Tuning a nanobody against the DNA-binding protein G5P

The target, G5P from Pseudomonas phage Pf3: MNIQITFTDSVRQGTSAKGNPYTFQEGFLHLEDKPFPLQCQFFVESVIPAGSYQVPYRINVNNGRPELAFDFKAMKRA

The starting nanobody: QVQLQESGGGLVQAGGSLRLSCAASGSISSNAMMGWYRQAPGKQREFVAISVLGASYYAGSVKGRFTISRDNAKNTVYLQMNSLEPEDTAVYYCNVRGIFSDYWGQGTQVTVSA

Here is the predicted structure of the unmutated complex.
Amino acid sequence: MNIQITFTDSVRQGTSAKGNPYTFQEGFLHLEDKPFPLQCQFFVESVIPAGSYQVPYRINVNNGRPELAFDFKAMKRA
Amino acid sequence: QVQLQESGGGLVQAGGSLRLSCAASGSISSNAMMGWYRQAPGKQREFVAISVLGASYYAGSVKGRFTISRDNAKNTVYLQMNSLEPEDTAVYYCNVRGIFSDYWGQGTQVTVSA
């Protein structure tokens, strides 16, 4: 399954309480049943160049809760 | 801290036009969502128009009649409201939203008489 995400150059980086680096990047999630793109933050391994992408995703179940898992390494420019 | 001031509301006859303005005091990211919501008596606040990522989005009930525009140099968003109907009667709120911030105006009353 693929979804369109438009990443911006707005990024927050830091270090977790355990000392691990993290990057959150602003992106807009485009859903066909929504009237406008949804402003989100995404956990990314490295800053993604601003632009629109088709992003593969899966629905995983963790501890009985459904979660989205995005594959940013397999994404393609839209 | 951003403060939003709406203007341009008022009383207008059906078929008429109004132009709403919302000026922001402070710095607004070009990536911010800027837009208009409205709330009629006894109803929930609803989306009207949004400007984001260089594109404009409209609620189905206003598409073709309302036009949002944005002047990033003036930190101002506009709503041109044409072919007004009594069902458009509401308090119109300006909203500016970034990923870590959410600012609302105090609202401006729009009343459309039959």

The site spans target strands, including T6, R12, E26, F28, Q39 and Q41, and loops, including T8 to S10 and P35 to P37. At the start, the nanobody's CDR1 meets target T8, D9, F28 and F36. Its CDR2 and framework residue F47 lie against a largely hydrophobic patch of target F28, P35, F36 and P37, while CDR3 reaches the more polar surface around target E26 and Q41.

All structures and effects on binding here are a model's predictions, plausible guesses rather than measurements. Mutations are always in the nanobody, numbered sequentially rather than by an antibody scheme. Each variant is compared with the current lead, initially the starting design.

1. Q: I99 in CDR3 rests against target E26, Q39, C40 and Q41. What does I to Y at position 99 do? A: Predicted binding is about the same, and the current lead stays. Y99 touches only target Q41, but binder N31 gains a hydrogen bond to target E26 and binder L53 reaches target T8. The gains and losses may cancel.

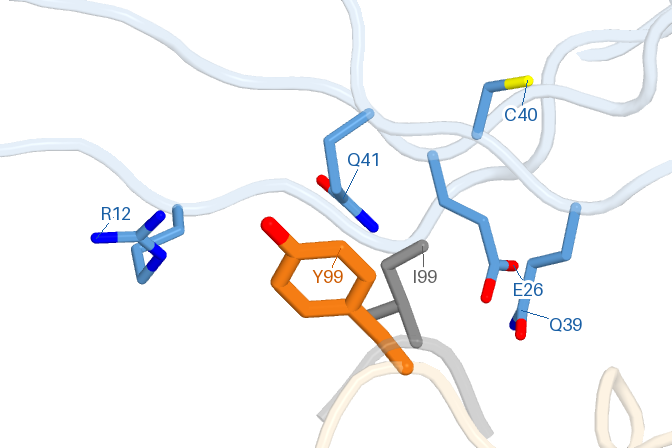
I to Y at position 99 beside target E26, Q39 and Q41, with the old side chain gray, the new one orange and target residues blue. Throughout, dashed lines are the polar contacts of just the one model drawn; the text follows the consensus of the predictions, so the two can differ.

2. Q: In CDR2, L53 touches target T6 and F28, and Y57 touches target F36 and P37. How does L to M at position 53 fare with Y to F at position 57? A: The modelled interaction gets weaker, and the pair is dropped. The model cannot place this variant reliably, so no contacts show whether the more flexible methionine or the missing hydroxyl matters.

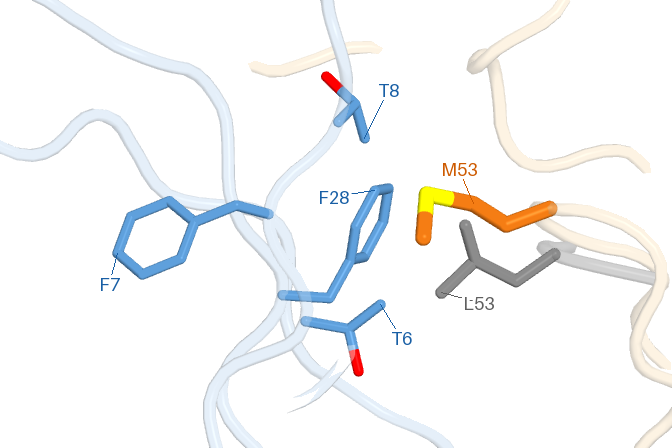
L to M at position 53, near target T6, T8 and F28.

3. Q: With L53 on target T6 and F28, and I99 along target E26 and Q39 to Q41, what follows from L to I at position 53 plus I to G at position 99? A: The variant is predicted to bind more weakly and is set aside. Its position on the target is uncertain. Glycine removes a packing side chain and may loosen CDR3, but the branching at 53 could also contribute.

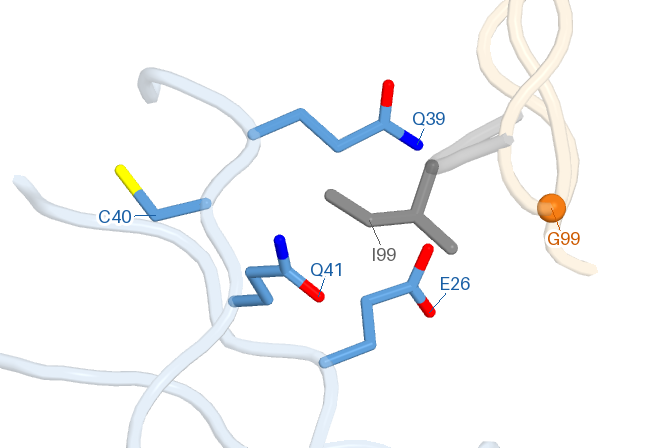
I to G at position 99, overlaid on the earlier design's pose, with target E26, Q39, C40 and Q41.

4. Q: V52 in CDR2 contacts target F28 and P37. In CDR3, R97 only grazes target Q39, while I99 spans target E26 and Q39 to Q41. What about V to L at position 52, R to K at position 97 and I to L at position 99? A: The modelled interaction gets stronger, making this the current lead. L52 covers target T6 and F28, K97 settles against target Q39, and L99 touches target E26 and Q41, with a backbone hydrogen bond to the latter. Binder S29 and N31 form new hydrogen bonds with target D9, and binder G98 with target Q39, although binder M33 leaves target F36 and binder L53 leaves target F28. The added bonds may explain the gain, which belongs to the mutations jointly.

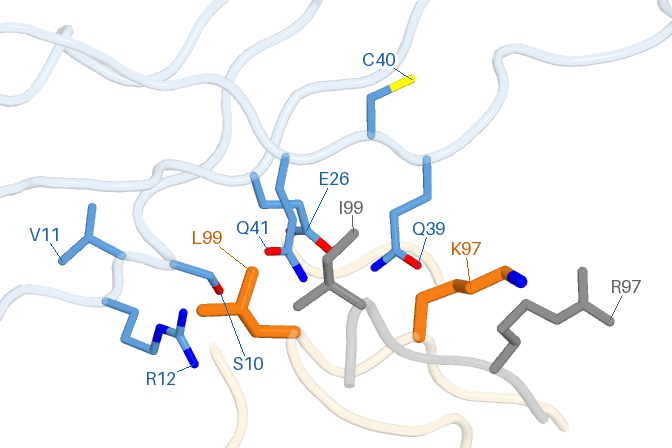
I to L at position 99 and R to K at position 97, with target E26, Q39 and Q41.

5. Q: I50 in CDR2 leans on target F36. What happens with I to V at position 50? A: Predicted binding tightens, and V50 is carried forward. It still touches target F36, and binder M33 regains that ring. Removing one carbon probably lets the aromatic ring sit more comfortably between them.

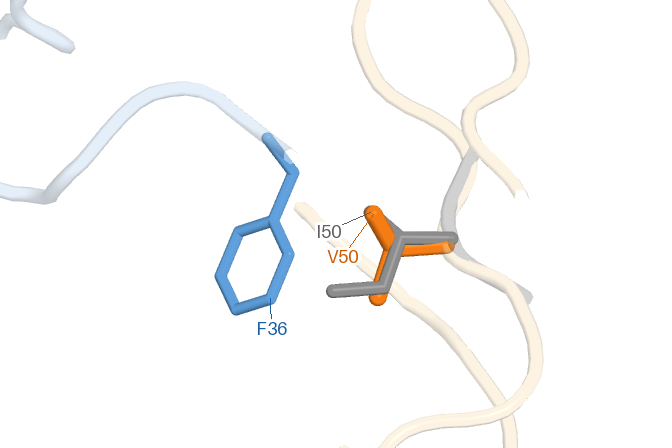
I to V at position 50, next to target F36.

6. Q: N31 in CDR1 touches target T8 and hydrogen-bonds to the backbone of target D9, while L99 contacts target E26 and Q41. What comes of N to H at position 31 with L to I at position 99? A: The modelled interaction weakens, so neither is kept. H31 lies against target T8 and D9 without the hydrogen bond. I99 holds target Q41 but loses target E26, and binder F100 slips off target Q41. Either mutation could account for the decline.

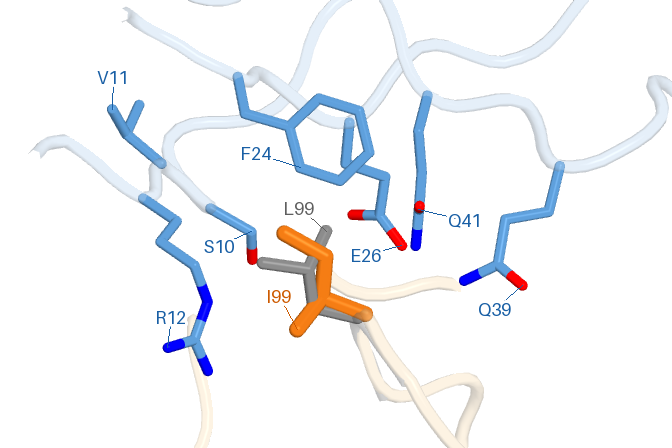
L to I at position 99, with target S10, E26 and Q41.

7. Q: Y57 sits on target F36 and P37, K97 on target Q39, and L99 on target E26 and Q41. Suppose we combine Y to F at position 57, K to Q at position 97 and L to I at position 99? A: The variant is predicted to bind much more weakly and is discarded. No dependable binding arrangement emerges. Losing a positive charge beside an acidic region is one possible cause among the changes.

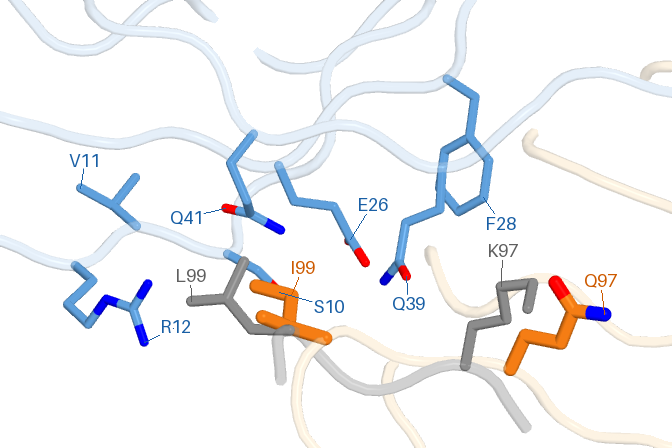
L to I at position 99 and K to Q at position 97, near target E26, F28, Q39 and Q41.

8. Q: K97 lies against target Q39. What does K to N at position 97 do alone? A: The modelled interaction gets far weaker, and lysine stays. N97 merely brushes target E26, F28 and Q39. Asparagine is shorter and neutral, so it may lack both the reach and the charge that suit this spot.

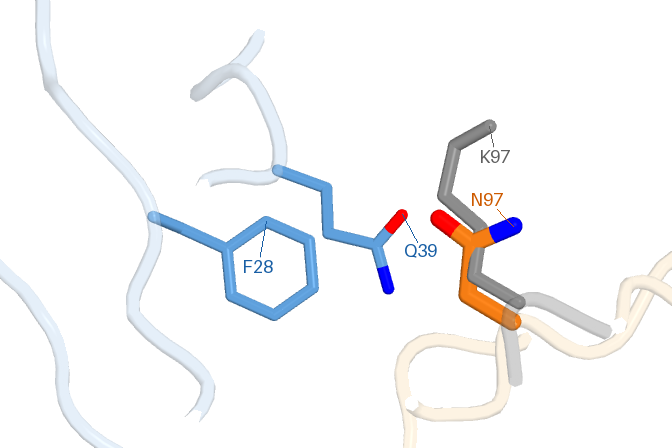
K to N at position 97, facing target F28 and Q39.

9. Q: V50 touches target F36. How does V to T at position 50 compare? A: Predicted binding hardly changes, and the current lead keeps valine. T50 makes the same contact. Threonine is polar but shaped like valine, which suggests that size matters more here than strict hydrophobicity.

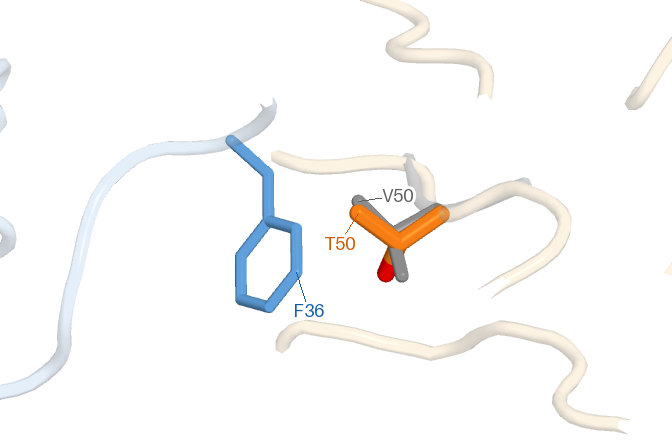
V to T at position 50, beside target F36.

10. Q: Back at K97, which rests on target Q39, what is the effect of K to L at position 97? A: This variant is predicted to bind far more weakly and is not kept. L97 contacts target F28 and Q39, yet binder N31 loses its bond to the target D9 backbone, and binder F100 loses target Q41. Packing alone seems insufficient. Lysine's charge may complement nearby target E26, although no direct salt bridge appears.

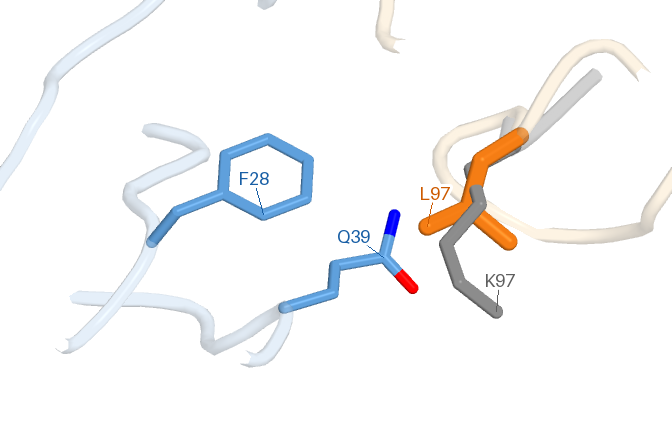
K to L at position 97, with target F28 and Q39.

11. Q: In CDR1, S29 and N31 hydrogen-bond to target D9, and N31 also touches target T8. K97 contacts target Q39. What of S to N at position 29, N to E at position 31 and K to R at position 97? A: The modelled interaction is much weaker, leaving the current lead in place. The model finds no convincing placement. E31 could be repelled by target D9, but its effect cannot be separated from the others.

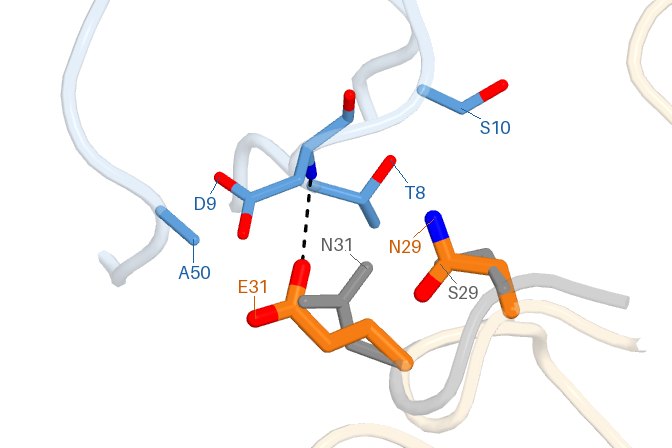
N to E at position 31 and S to N at position 29, by target T8, D9 and S10.

12. Q: G98 in CDR3 bonds to target Q39 through its backbone. What happens with G to Y at position 98? A: The variant is predicted to bind far more tightly and becomes the current lead. Y98 hydrogen-bonds to target D9. Binder L99 trades its target E26 contact and Q41 bond for packing and a backbone bond at target S10. Binder K97 gains target F28, while binder M33 loses target F36. Tyrosine's hydroxyl probably anchors CDR3 to the D9 loop, and replacing glycine may also stiffen CDR3.

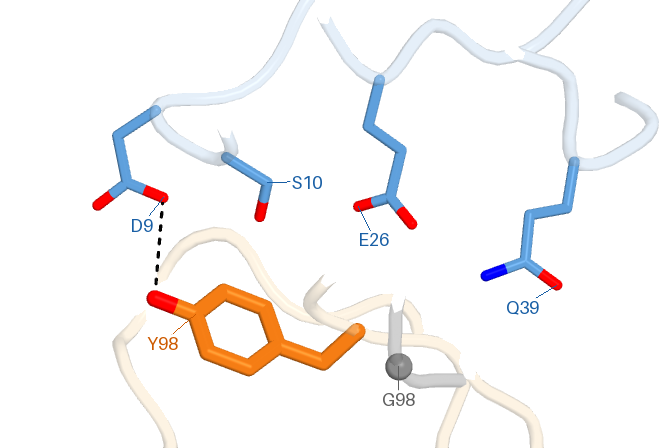
G to Y at position 98, among target D9, S10, E26 and Q39.

13. Q: Y98 hydrogen-bonds to target D9. What does Y to W at position 98 bring? A: Predicted binding weakens, so tyrosine remains. W98 makes only glancing contact with target D9, S10, E26 and Q39. An aromatic ring apparently cannot substitute for a well-placed hydroxyl.

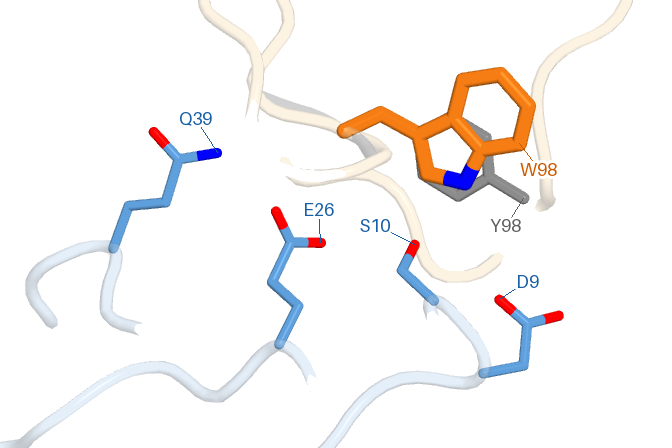
Y to W at position 98, near target D9, S10, E26 and Q39.

14. Q: L52 covers target T6 and F28, and Y98 bonds to target D9. F100 in CDR3 nestles among target S10 to R12, Q25, E26 and Q41, with a backbone bond to E26. How do L to W at position 52, Y to W at position 98 and F to I at position 100 fare together? A: The modelled interaction gets far weaker, and all are dropped. The arrangement of the complex is unresolved. W98 is already unfavorable alone, and crowding at 52 or losing the ring at 100 may add to that.

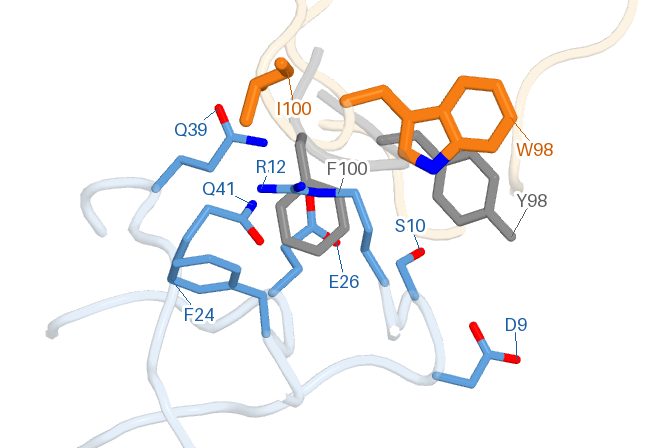
F to I at position 100 and Y to W at position 98, with target D9, R12, F24, E26 and Q41.

15. Q: In CDR3, L99 touches target S10 and bonds to it through the backbone, while D102 skims target Q39. What follows from L to A at position 99 with D to E at position 102? A: The variant is predicted to bind more tightly and takes over as the current lead. A99 makes backbone hydrogen bonds to target S10 and E26, while E102 has no lasting target contact. A smaller side chain may let the backbone approach more closely, though an indirect effect of E102 remains possible.

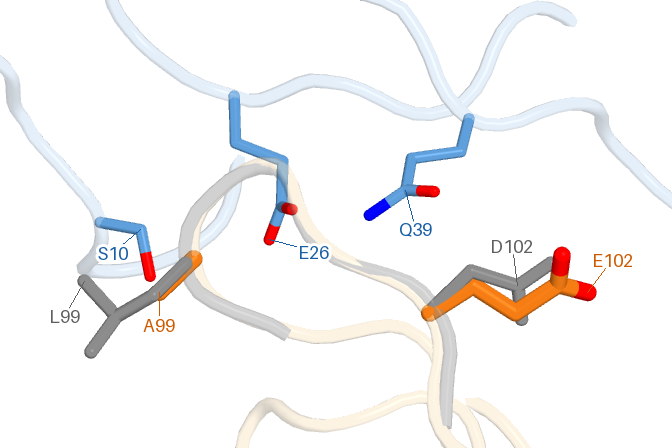
L to A at position 99 and D to E at position 102, with target S10, E26 and Q39.

16. Q: Y57 rests on target F36 and P37, Y98 bonds to target D9, and F100 contacts target S10 to R12, F24 to E26 and Q41. What about Y to F at position 57, Y to V at position 98 and F to L at position 100? A: Predicted binding falls sharply, and the current lead stands. F57 shifts to target H30 and P37, V98 scarcely reaches target E26 and Q39, and L100 retains only target E26 and Q41. Binder V50 loses target F36, and binder A99 its bond to target S10. Small CDR2 gains at target T6 and P37 seem unable to offset these losses.

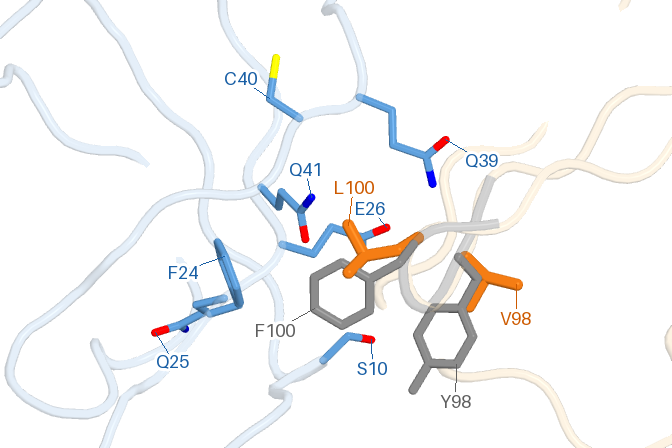
F to L at position 100 and Y to V at position 98, with target S10, F24, E26 and Q41.

17. Q: Y98 bonds to target D9, and the backbone of S101 in CDR3 bonds to target Q39. What results from Y to D at position 98 with S to K at position 101? A: The modelled interaction becomes much weaker, and the pair is rejected. K101 preserves the backbone bond, but D98 sits near the likewise negative target E26. Binder S29 loses its bond to target D9, and binder V50 and Y57 leave target F36. Repulsion is a plausible cause, though K101 may contribute.

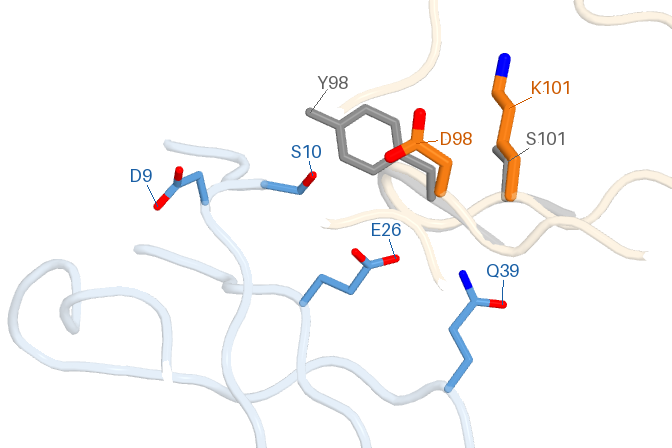
Y to D at position 98 and S to K at position 101, near target D9, E26 and Q39.

18. Q: Given that Y98 bonds to the acidic target D9, what does Y to R at position 98 do? A: The variant is predicted to bind much more weakly, so Y98 stays. R98 bonds to target S10 instead, and binder A99 loses its own bond there, although binder N31 gains one to target D9. Tyrosine's geometry appears to matter more than opposite charge.

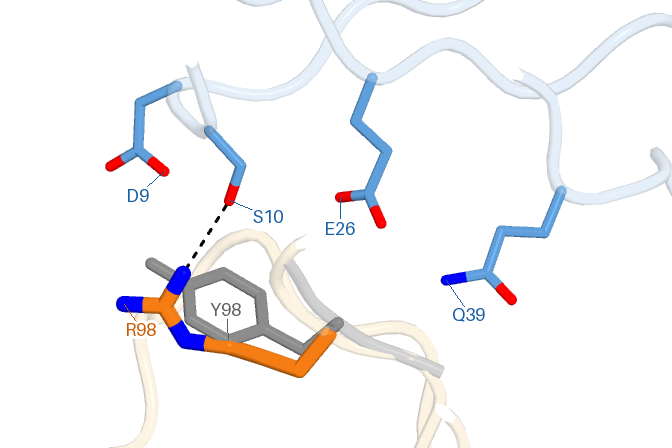
Y to R at position 98, with target D9, S10, E26 and Q39.

The best design overall is variant 15: QVQLQESGGGLVQAGGSLRLSCAASGSISSNAMMGWYRQAPGKQREFVAVSLLGASYYAGSVKGRFTISRDNAKNTVYLQMNSLEPEDTAVYYCNVKYAFSEYWGQGTQVTVSA

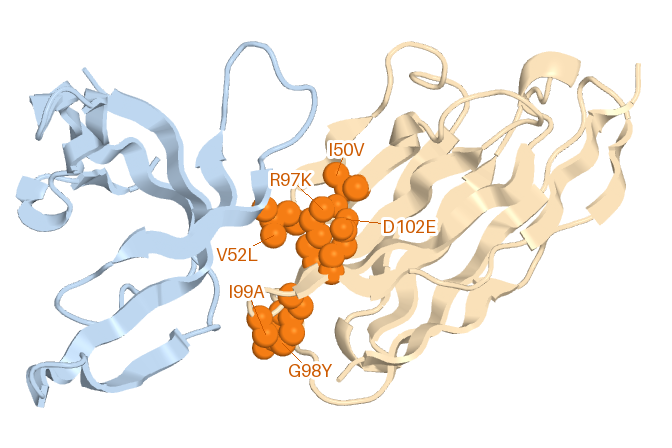
The final complex, with the target pale blue, the nanobody pale orange and side chains that differ from the start as orange spheres.

This design carries V50, L52, K97, Y98, A99 and E102. It is predicted to bind far more tightly than the start, with a confidently modelled interface.

The predictions favor a binder that surrounds target D9 with neutral hydrogen-bonding groups: S29, N31 and especially Y98. In CDR3 they favor lysine at 97 against target F28 and Q39, and backbone bonds from positions 99 to 101 to target S10, E26 and Q39. Alanine suffices at 99 in this setting. The F100 ring packs broadly between target R12, F24 and Q41, although it is never changed alone.

On the hydrophobic patch, the favored binder places a small branched residue at 50 against target F36, L52 on target T6 and F28, and M33, F47 and Y57 around target F28 and P35 to P37. The predictions argue against asparagine or leucine at 97 and tryptophan or arginine at 98. Less certainly, since these come from combined mutations, they discourage acidic side chains near target D9 or E26 and removing the ring at 100.